# Designing a minibinder against a YbjN domain-containing protein

The target, a YbjN domain-containing protein (possibly one domain of it) from a Chloroflexota bacterium: METEWTPALRDMMQAVADEIGAQLEDDGEGYFSIEYPFEDGRTQLVTAYADEDEEGNPWVMIYSTIGPAQGMNLMSLLERNFSIGYTHIAVDEGDALVCASMPLEELSAEDLGYVIDQVAGWADALESEFVGGDTN

The starting binder, 70 residues long: RKLTEEEKKEEIREAAENYVRNARKIEEKAREILEEGGLSPSGERSLRKLLEKSMQARRRFSKTVRRILQ

Computed backbone of the complex, before any changes:
């Protein structure tokens, strides 16, 4: 859902996209996404949207999909939560996600870009570990 | 904050319209990928990315409907 903060998020997401050589996509309803590029040519989709807390303070949610939660070792994912800095793992609507939230009001594109990098990196690594195996 | 029944219907309608819009973009992109090279390795990678976009669009629609109907 769009908020008064959606334009500010768009500008920062565009700056991140420009910095990493990716394309910004407007997914509608205040959601923006980029395909975060890795050195080997693979990419990871990272999505962000702005929201407000109960007191009206703006914040941004940043997330990327690990994969369908059904069939995953969720206990092992929870154990990883302790060690994945800046981010956390959640299950939402049947998907396991890597997520981060940041206060938006004083957020710089540089800080946003760092967190997007962390979200993309962990989502890709966990997907490879928890979904990508063809054994069992 | 309470939504009227009319406002709830409108929010669900708008979410469905956005979902359909995203689905149409995905269909168009899939056709382009298949015309370019079919199921080459690069085509397969592109199709997997479209699958992820489809999952994200569905998630957004589901969250809106659940929020309204709770």
């Amino acid at each position: 859902m769009e908020t008064e903060w959606t334009p500010a998020l768009r500008d920062m997401m565009q700056a991140v996209a420009d910095e990493i050589g990716a394309q910004l996509e407007d997914d509608g309803e205040g959601y923006f996404s980029i395909e975060y590029p890795f050195e080997d040519g693979r990419t990871q989709l990272v999505t962000a949207y702005a929201d407000e807390d109960e007191e009206g303070n703006p914040w941004v949610m940043i997330y990327s999909t690990i994969g369908p939660a059904q069939g995953m070792n969720l206990m092992s994912l929870l154990e990883r939560n302790f060690s994945i800095g800046y981010t956390h793992i959640a299950v939402d609507e049947g998907d396991a996600l890597v997520c981060a939230s940041m206060p938006l009001e004083e957020l710089s594109a540089e800080d946003l870009g760092y967190v997007i990098d962390q979200v993309a990196g962990w989502a890709d690594a966990l997907e490879s570990e928890f979904v990508g195996g063809d054994t069992n | 904050r309470k939504l009227t029944e009319e406002e709830k219907k409108e929010e669900i309608r708008e979410a469905a319209e956005n979902y359909v819009r995203n689905a149409r973009k995905i269909e168009e992109k899939a056709r382009e990928i298949l015309e370019e090279g079919g199921l080459s390795p690069s085509g397969e990678r592109s199709l997997r990315k479209l699958l992820e976009k489809s999952m994200q669009a569905r998630r957004r629609f589901s969250k809106t409907v659940r929020r309204i109907l709770q």

The site lies mostly on the target's strands, with neighbouring loops and one helical residue. It mixes acidic side chains with tyrosines, threonines and leucines.

All structures and effects here come from computational assessment of the interface, with no experiments behind them. Each variant makes replacements in the binder's two helices and is compared with the incumbent, the best design so far.

## The second helix

What happens with R to N at position 66 and R to V at position 67? The variant scores below the starting design, which remains the incumbent. Neither settles into a reliable position on the target, so there are no contacts to explain the difference.

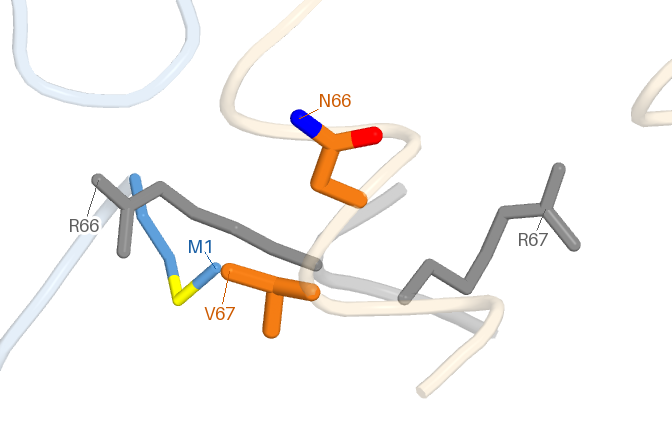
R to N at position 66 and R to V at position 67 near target M1, with old side chains gray, new ones orange and target residues blue. Throughout, dashed lines are the polar contacts of just the one model drawn; only those that persist from model to model count as bonds in the text.

How do R to E at position 45, K to I at position 49 and Q to H at position 56 fare? Together they are predicted to strengthen binding, and the variant becomes the incumbent. A credible complex now appears. Binder E45 hydrogen-bonds to the backbone of target T43, I49 rests against target E35 and T43, and H56 lies on target L45 and Y63. Branched and ring-shaped side chains plausibly suit this strand surface, though no single replacement can be credited.

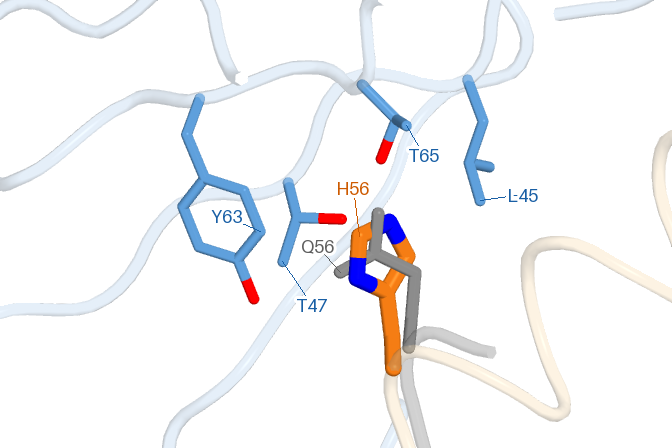
Q to H at position 56, with target L45, T47, Y63 and T65.

What follows from A to V at position 15, E to F at position 45, S to T at position 62 and K to E at position 63? This variant scores far below the incumbent and has no dependable binding mode. In the incumbent, S62 hydrogen-bonds to target E93 and K63 forms a salt bridge with target D92. Reversing the charge at 63 may invite repulsion, while phenylalanine cannot supply E45's hydrogen bond.

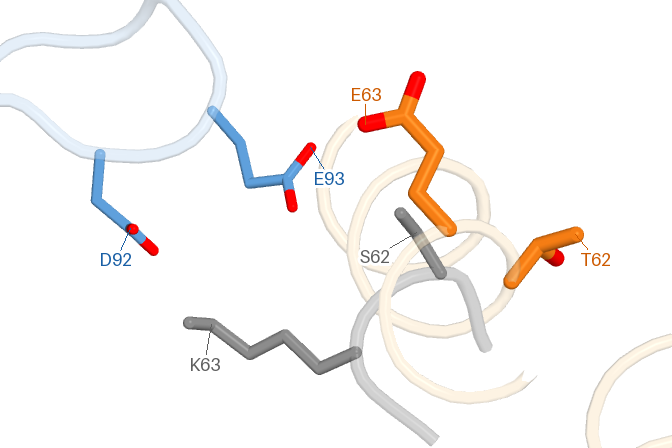
K to E at position 63 and S to T at position 62, with target D92 and E93.

What about K to E at position 25, E to R at position 52, K to F at position 53 and R to N at position 60? The set is predicted to weaken binding greatly, and its placement becomes uncertain. The incumbent's K25 and K53 pair with target E25 and E35, its E52 touches target L45, and its R60 lies against target D27 and Y31. Removing three positive side chains from beside acidic partners is a likely cost.

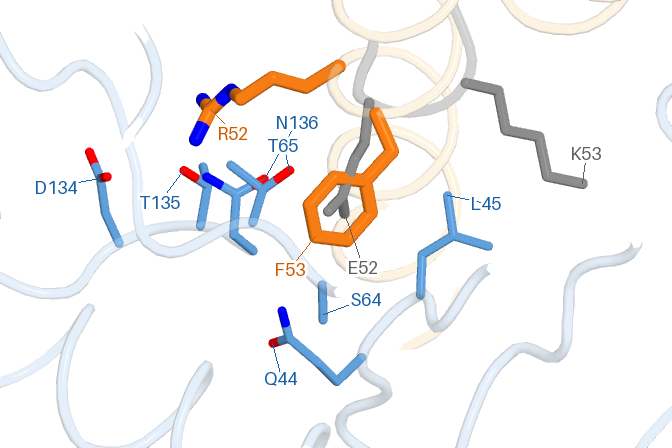
E to R at position 52 and K to F at position 53, near target Q44, L45, S64 and T65.

How does the binder respond to K to G at position 25, E to Y at position 45, E to Y at position 52 and K to H at position 63? It scores well below the incumbent, with no convincing complex. Glycine and mostly neutral histidine are poor substitutes for the lysines that pair with target E25 and D92. The tyrosines also add bulk beside target T43 and L45, which may be hard to accommodate.

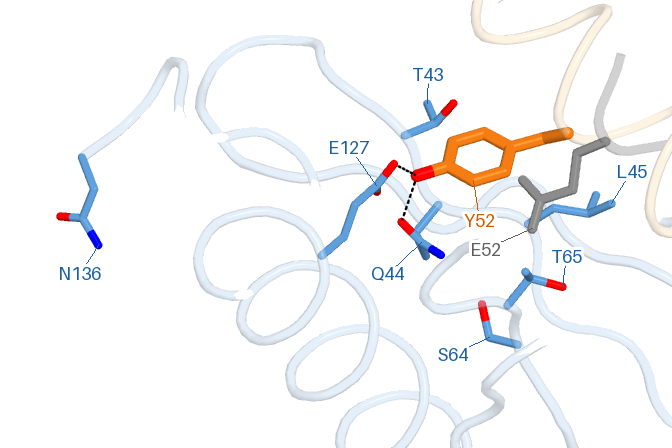
E to Y at position 52, near target Q44, L45, T65 and E127.

What is the effect of E to S at position 45 with I to G at position 49? Predicted binding weakens sharply, and the model cannot place the binder reliably. Serine may be too short to reach the backbone of target T43. Glycine removes the side chain that covers target E35 and T43, and it tends to destabilize helices.

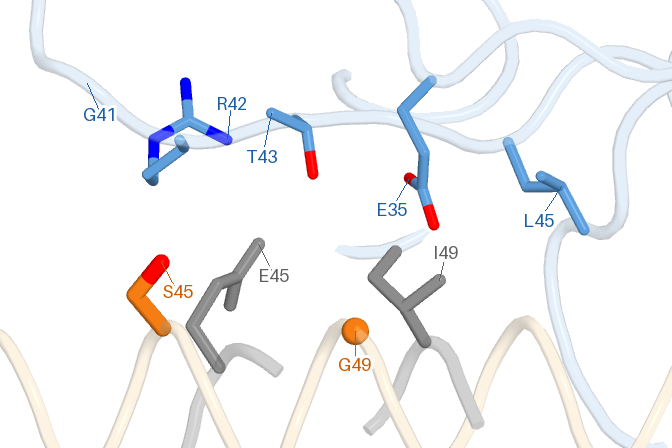
I to G at position 49 and E to S at position 45, with target E35, R42, T43 and L45.

## Both helices along the strands

What do E to R at position 17 and N to P at position 18 do? The variant scores far below the incumbent and lacks a settled orientation. Binder E17 has no lasting contact, whereas N18 hydrogen-bonds to target E29 and the backbone of D27. Proline cannot make those side-chain bonds and can disrupt a helix, making it the likelier cause.

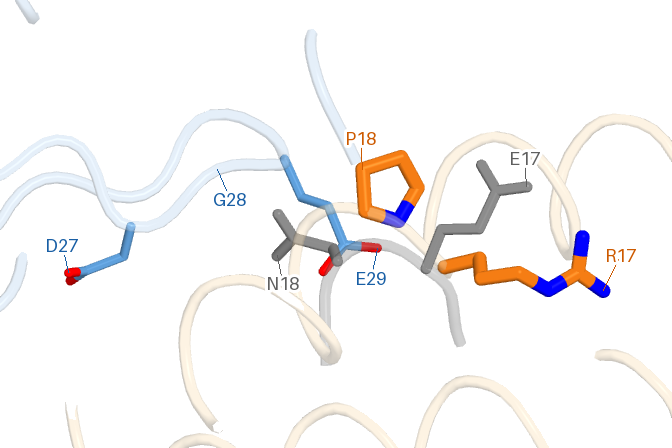
N to P at position 18 and E to R at position 17, with target D27, G28 and E29.

How about E to R at position 45, E to D at position 52, R to P at position 58 and R to L at position 66? These are predicted to weaken binding substantially, leaving no trustworthy complex. Leucine cannot keep R66's salt bridge to target E93, and arginine at 45 brings positive charge near target R42. Although binder R58 has no steady partner, a proline there could kink the helix.

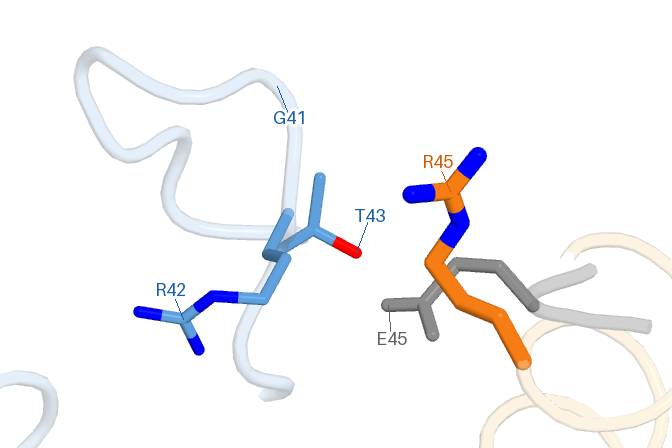
E to R at position 45, with target G41, R42 and T43.

Where do N to L at position 18 and I to R at position 49 leave the design? It scores far below the incumbent, with no clear docking position. Leucine resembles asparagine in size but cannot form its hydrogen bonds to target D27 and E29. Arginine might seem a match for target E35, but it may fit that surface less snugly than isoleucine.

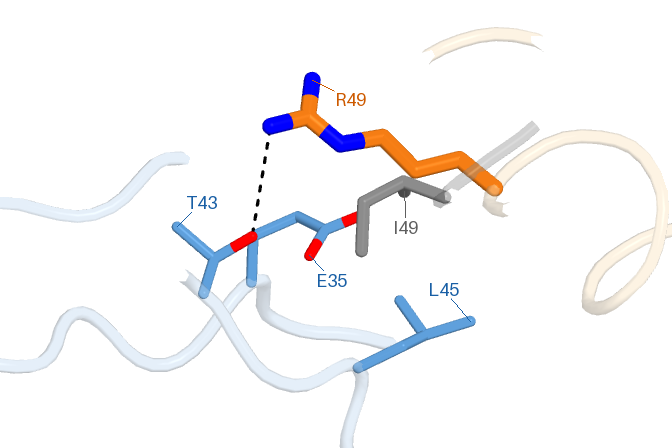
I to R at position 49, with target E35, T43 and L45.

What comes of E to D at position 11 and R to M at position 66? The pair is predicted to weaken binding, and the binder's placement is again unresolved. Binder E11 only grazes target M1, while R66 forms a salt bridge with target E93. Methionine is long but uncharged, so the loss of that pairing is a plausible explanation.

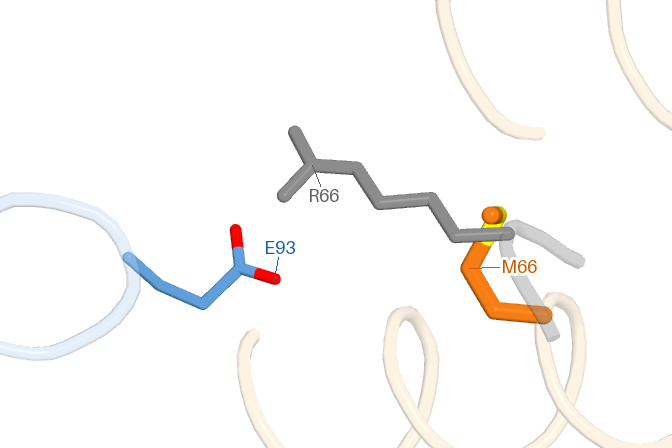
R to M at position 66, beside target E93.

What happens with E to Y at position 11, A to V at position 15 and R to E at position 67? The variant scores well below the incumbent and yields no reliable complex. The original residues only brush the target, E11 and R67 at M1 and A15 at E29. Such light contacts do not explain so large a drop.

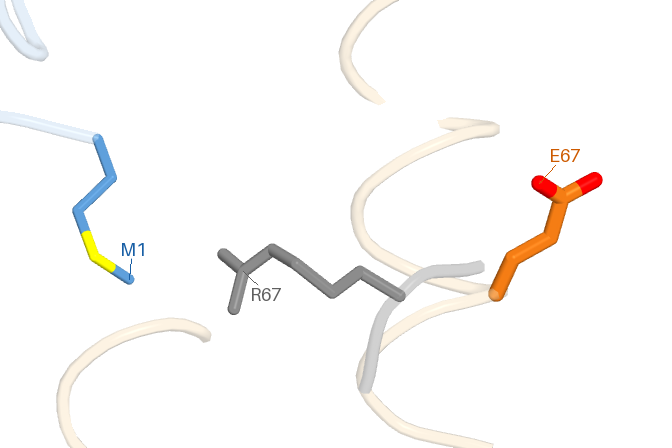
R to E at position 67, beside target M1.

How do N to Q at position 22, E to H at position 52, S to R at position 62 and K to R at position 63 perform? They are predicted to strengthen binding, and all four carry forward in the new incumbent. Binder H52 keeps the contact with target L45 and adds a hydrogen bond to target E127. R62 forms a salt bridge with target E93, where serine made a hydrogen bond. R63 trades target D92 for D51 and hydrogen-bonds to target Y31 and Y49.

Elsewhere, binder R48 reaches target Q44, despite approaching the like-charged R42, and binder M55 meets target P68. Q22 loses asparagine's bond to the backbone of target D27. Better matching of hydrogen-bond donors to the acidic surface probably outweighs that loss.

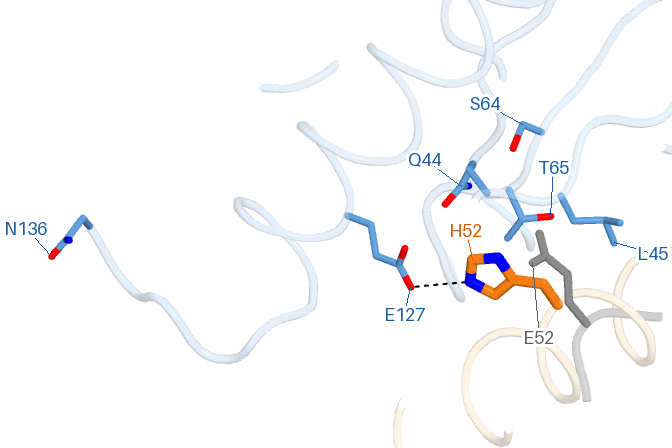
E to H at position 52, with target Q44, L45, T65 and E127.

## Around target Y63 and the acidic stretch from D92 to D95

What do K to F at position 25 and R to P at position 58 bring? The variant scores far below the incumbent, and no dependable arrangement emerges. Binder K25 and R58 now make only glancing contact with target E25 and E93. Proline's disruption of the helix is therefore a more plausible cause than lost contacts.

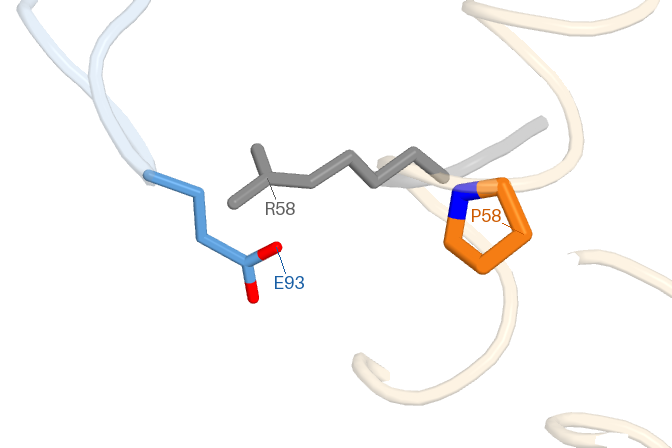
R to P at position 58, beside target E93.

What results from Q to S at position 22, M to F at position 55, R to Q at position 62 and R to I at position 67? Binding is predicted to weaken, and the binder docks differently. M55 lies on target T65, G67, P68 and D95, whereas F55 sits on target G28, E29 and Y31. Binder Q62 loses the salt bridge to target E93, S22 has no steady partner, and I67 leaves target M1 to graze P68. Flexible methionine may suit the original patch better than a rigid ring.

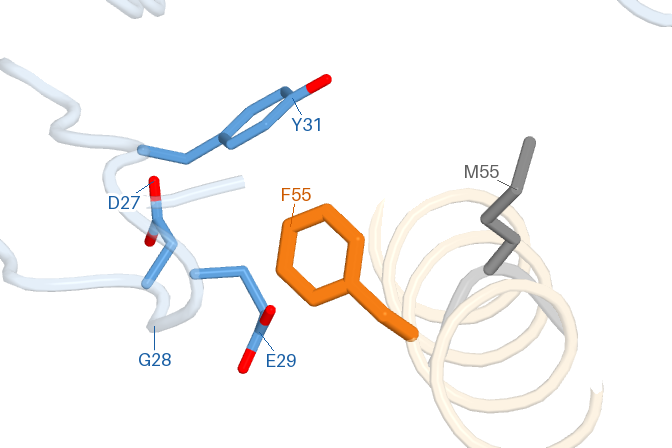
M to F at position 55, with target D27, G28, E29 and Y31.

How do N to V at position 18, E to Y at position 45 and R to H at position 62 compare? The variant scores far below the incumbent, without a credible binding mode. The three original residues make polar links, N18 to target D27 and E29, E45 to T43, and R62 to E93. Valine offers no side-chain hydrogen bonds, and the two rings probably reproduce the other links poorly.

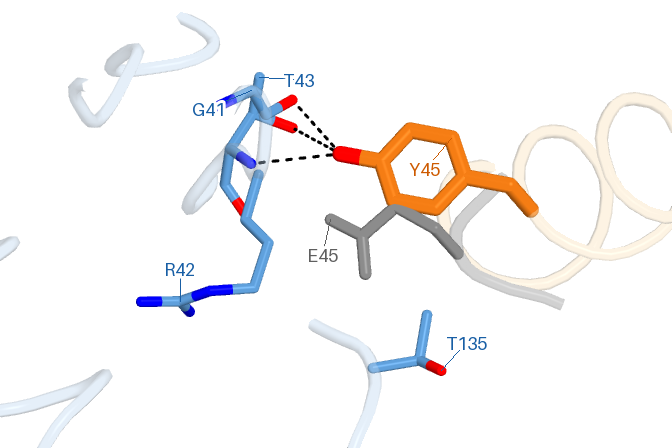
E to Y at position 45, with target G41, R42 and T43.

What about E to D at position 11, K to A at position 25, R to Q at position 63 and R to H at position 66? They are predicted to weaken binding markedly, and the complex becomes uncertain. Binder E11 and K25 touch target M1 and E25, but the arginines' salt bridges, R63 to target D51 and R66 to target E93, are probably the greater losses. Neither glutamine nor histidine offers arginine's reach and steady charge.

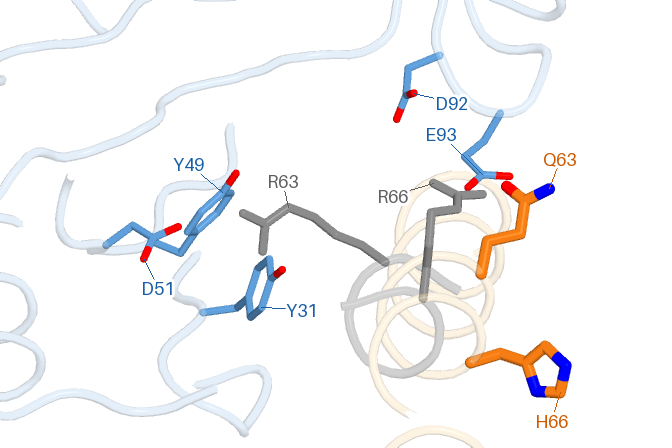
R to Q at position 63 and R to H at position 66, with target Y31, Y49, D51 and E93.

What is the effect of E to R at position 14, M to E at position 55, H to Q at position 56 and R to S at position 62? The variant scores below the incumbent. Binder E55 gives up methionine's packing and puts a negative charge beside target D95. Q56 keeps target T47 and Y63 but loses L45 and T65, and S62 reduces the salt bridge with target E93 to a hydrogen bond. Position 14 skims target E29 either way.

Binder R59 leaves target Y63 to pair with D95, while E11 loses target M1 and N18 its bond to target E29. Repulsion and thinner packing together offer a reasonable explanation.

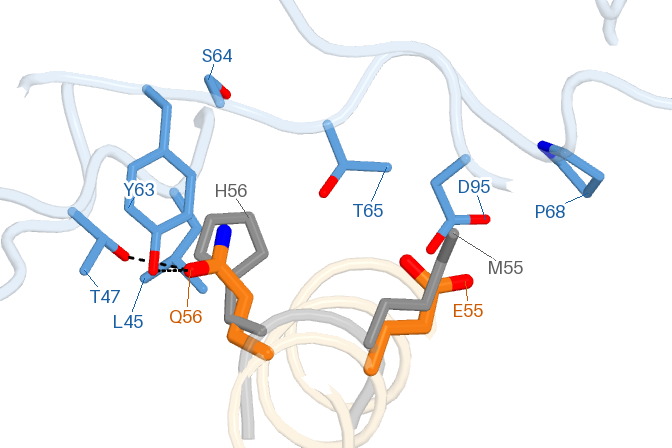
H to Q at position 56 and M to E at position 55, with target L45, T47, Y63, T65 and D95.

How do E to R at position 36 and R to I at position 59 fare? The variant scores far above the incumbent and takes its place. Position 36 has no steady target contact before or after. Binder R59 lies on target Y63, D92 and L97 and pairs with D92, while I59 packs against Y63 and D95. Binder H52 leaves target L45 and gains hydrogen bonds to the backbone and side chain of target T65. E11's contact with target M1 and R60's salt bridge to target D27 disappear.

Compact isoleucine may let the helix seat more closely, although the two replacements are not tested separately.

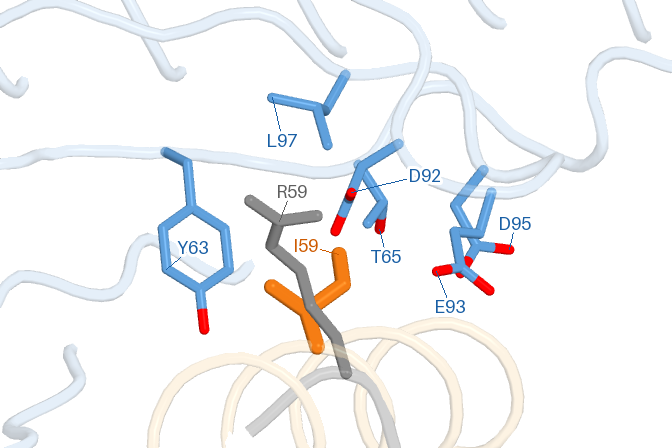
R to I at position 59, with target Y63, D92, D95 and L97.

## What the target wants from a binder

The best design overall carries E45, I49, H56, Q22, H52, R62, R63, R36 and I59. It scores far above the start, and its interface is predicted with confidence.

Its sequence is: RKLTEEEKKEEIREAAENYVRQARKIEEKAREILERGGLSPSGEESLRILLHKSMHARIRFRRTVRRILQ

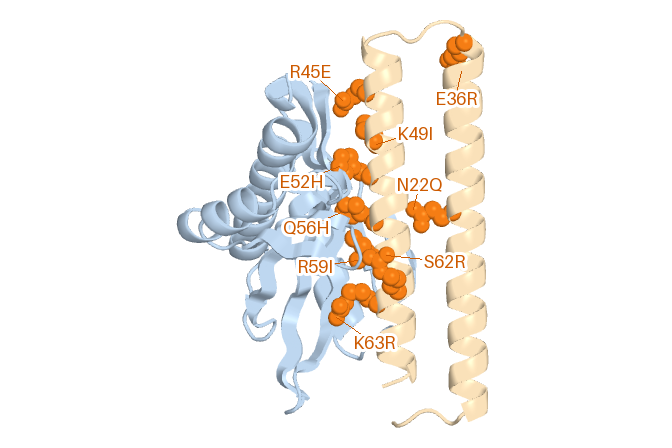
The whole final complex, with the target pale blue, the binder pale orange and side chains that differ from the start as orange spheres.

The predictions favor a second helix lying across the target's strands, with histidines at binder positions 52 and 56 that both pack and hydrogen-bond. H52 engages target T65 and E127, and H56 spans target L45 to T47 and Y63 to T65. Beside them, nonpolar M55 and I59 cover target P68 and Y63.

Around this centre, the models favor long, positive side chains. Binder R48 pairs with target E127, K53 with E35, R60 with E29, R58 with D95, R62 with D92 and D95, R66 with E93, and R67 with D51. Binder E45 sits against target R42, and N18 on the first helix hydrogen-bonds to target D27 and E29. I49 and R63 make contacts in earlier models but are not among the main contacts of the final one, so their roles are less certain.

Because the replacements come in groups, lessons about single positions remain inferences. The predictions argue against proline or glycine within the helices, acidic residues facing target D92 to D95, and losing the polar side chains of binder N18 and E45. They also disfavor stripping away positive residues that have acidic partners, except at position 59, where the best design has isoleucine.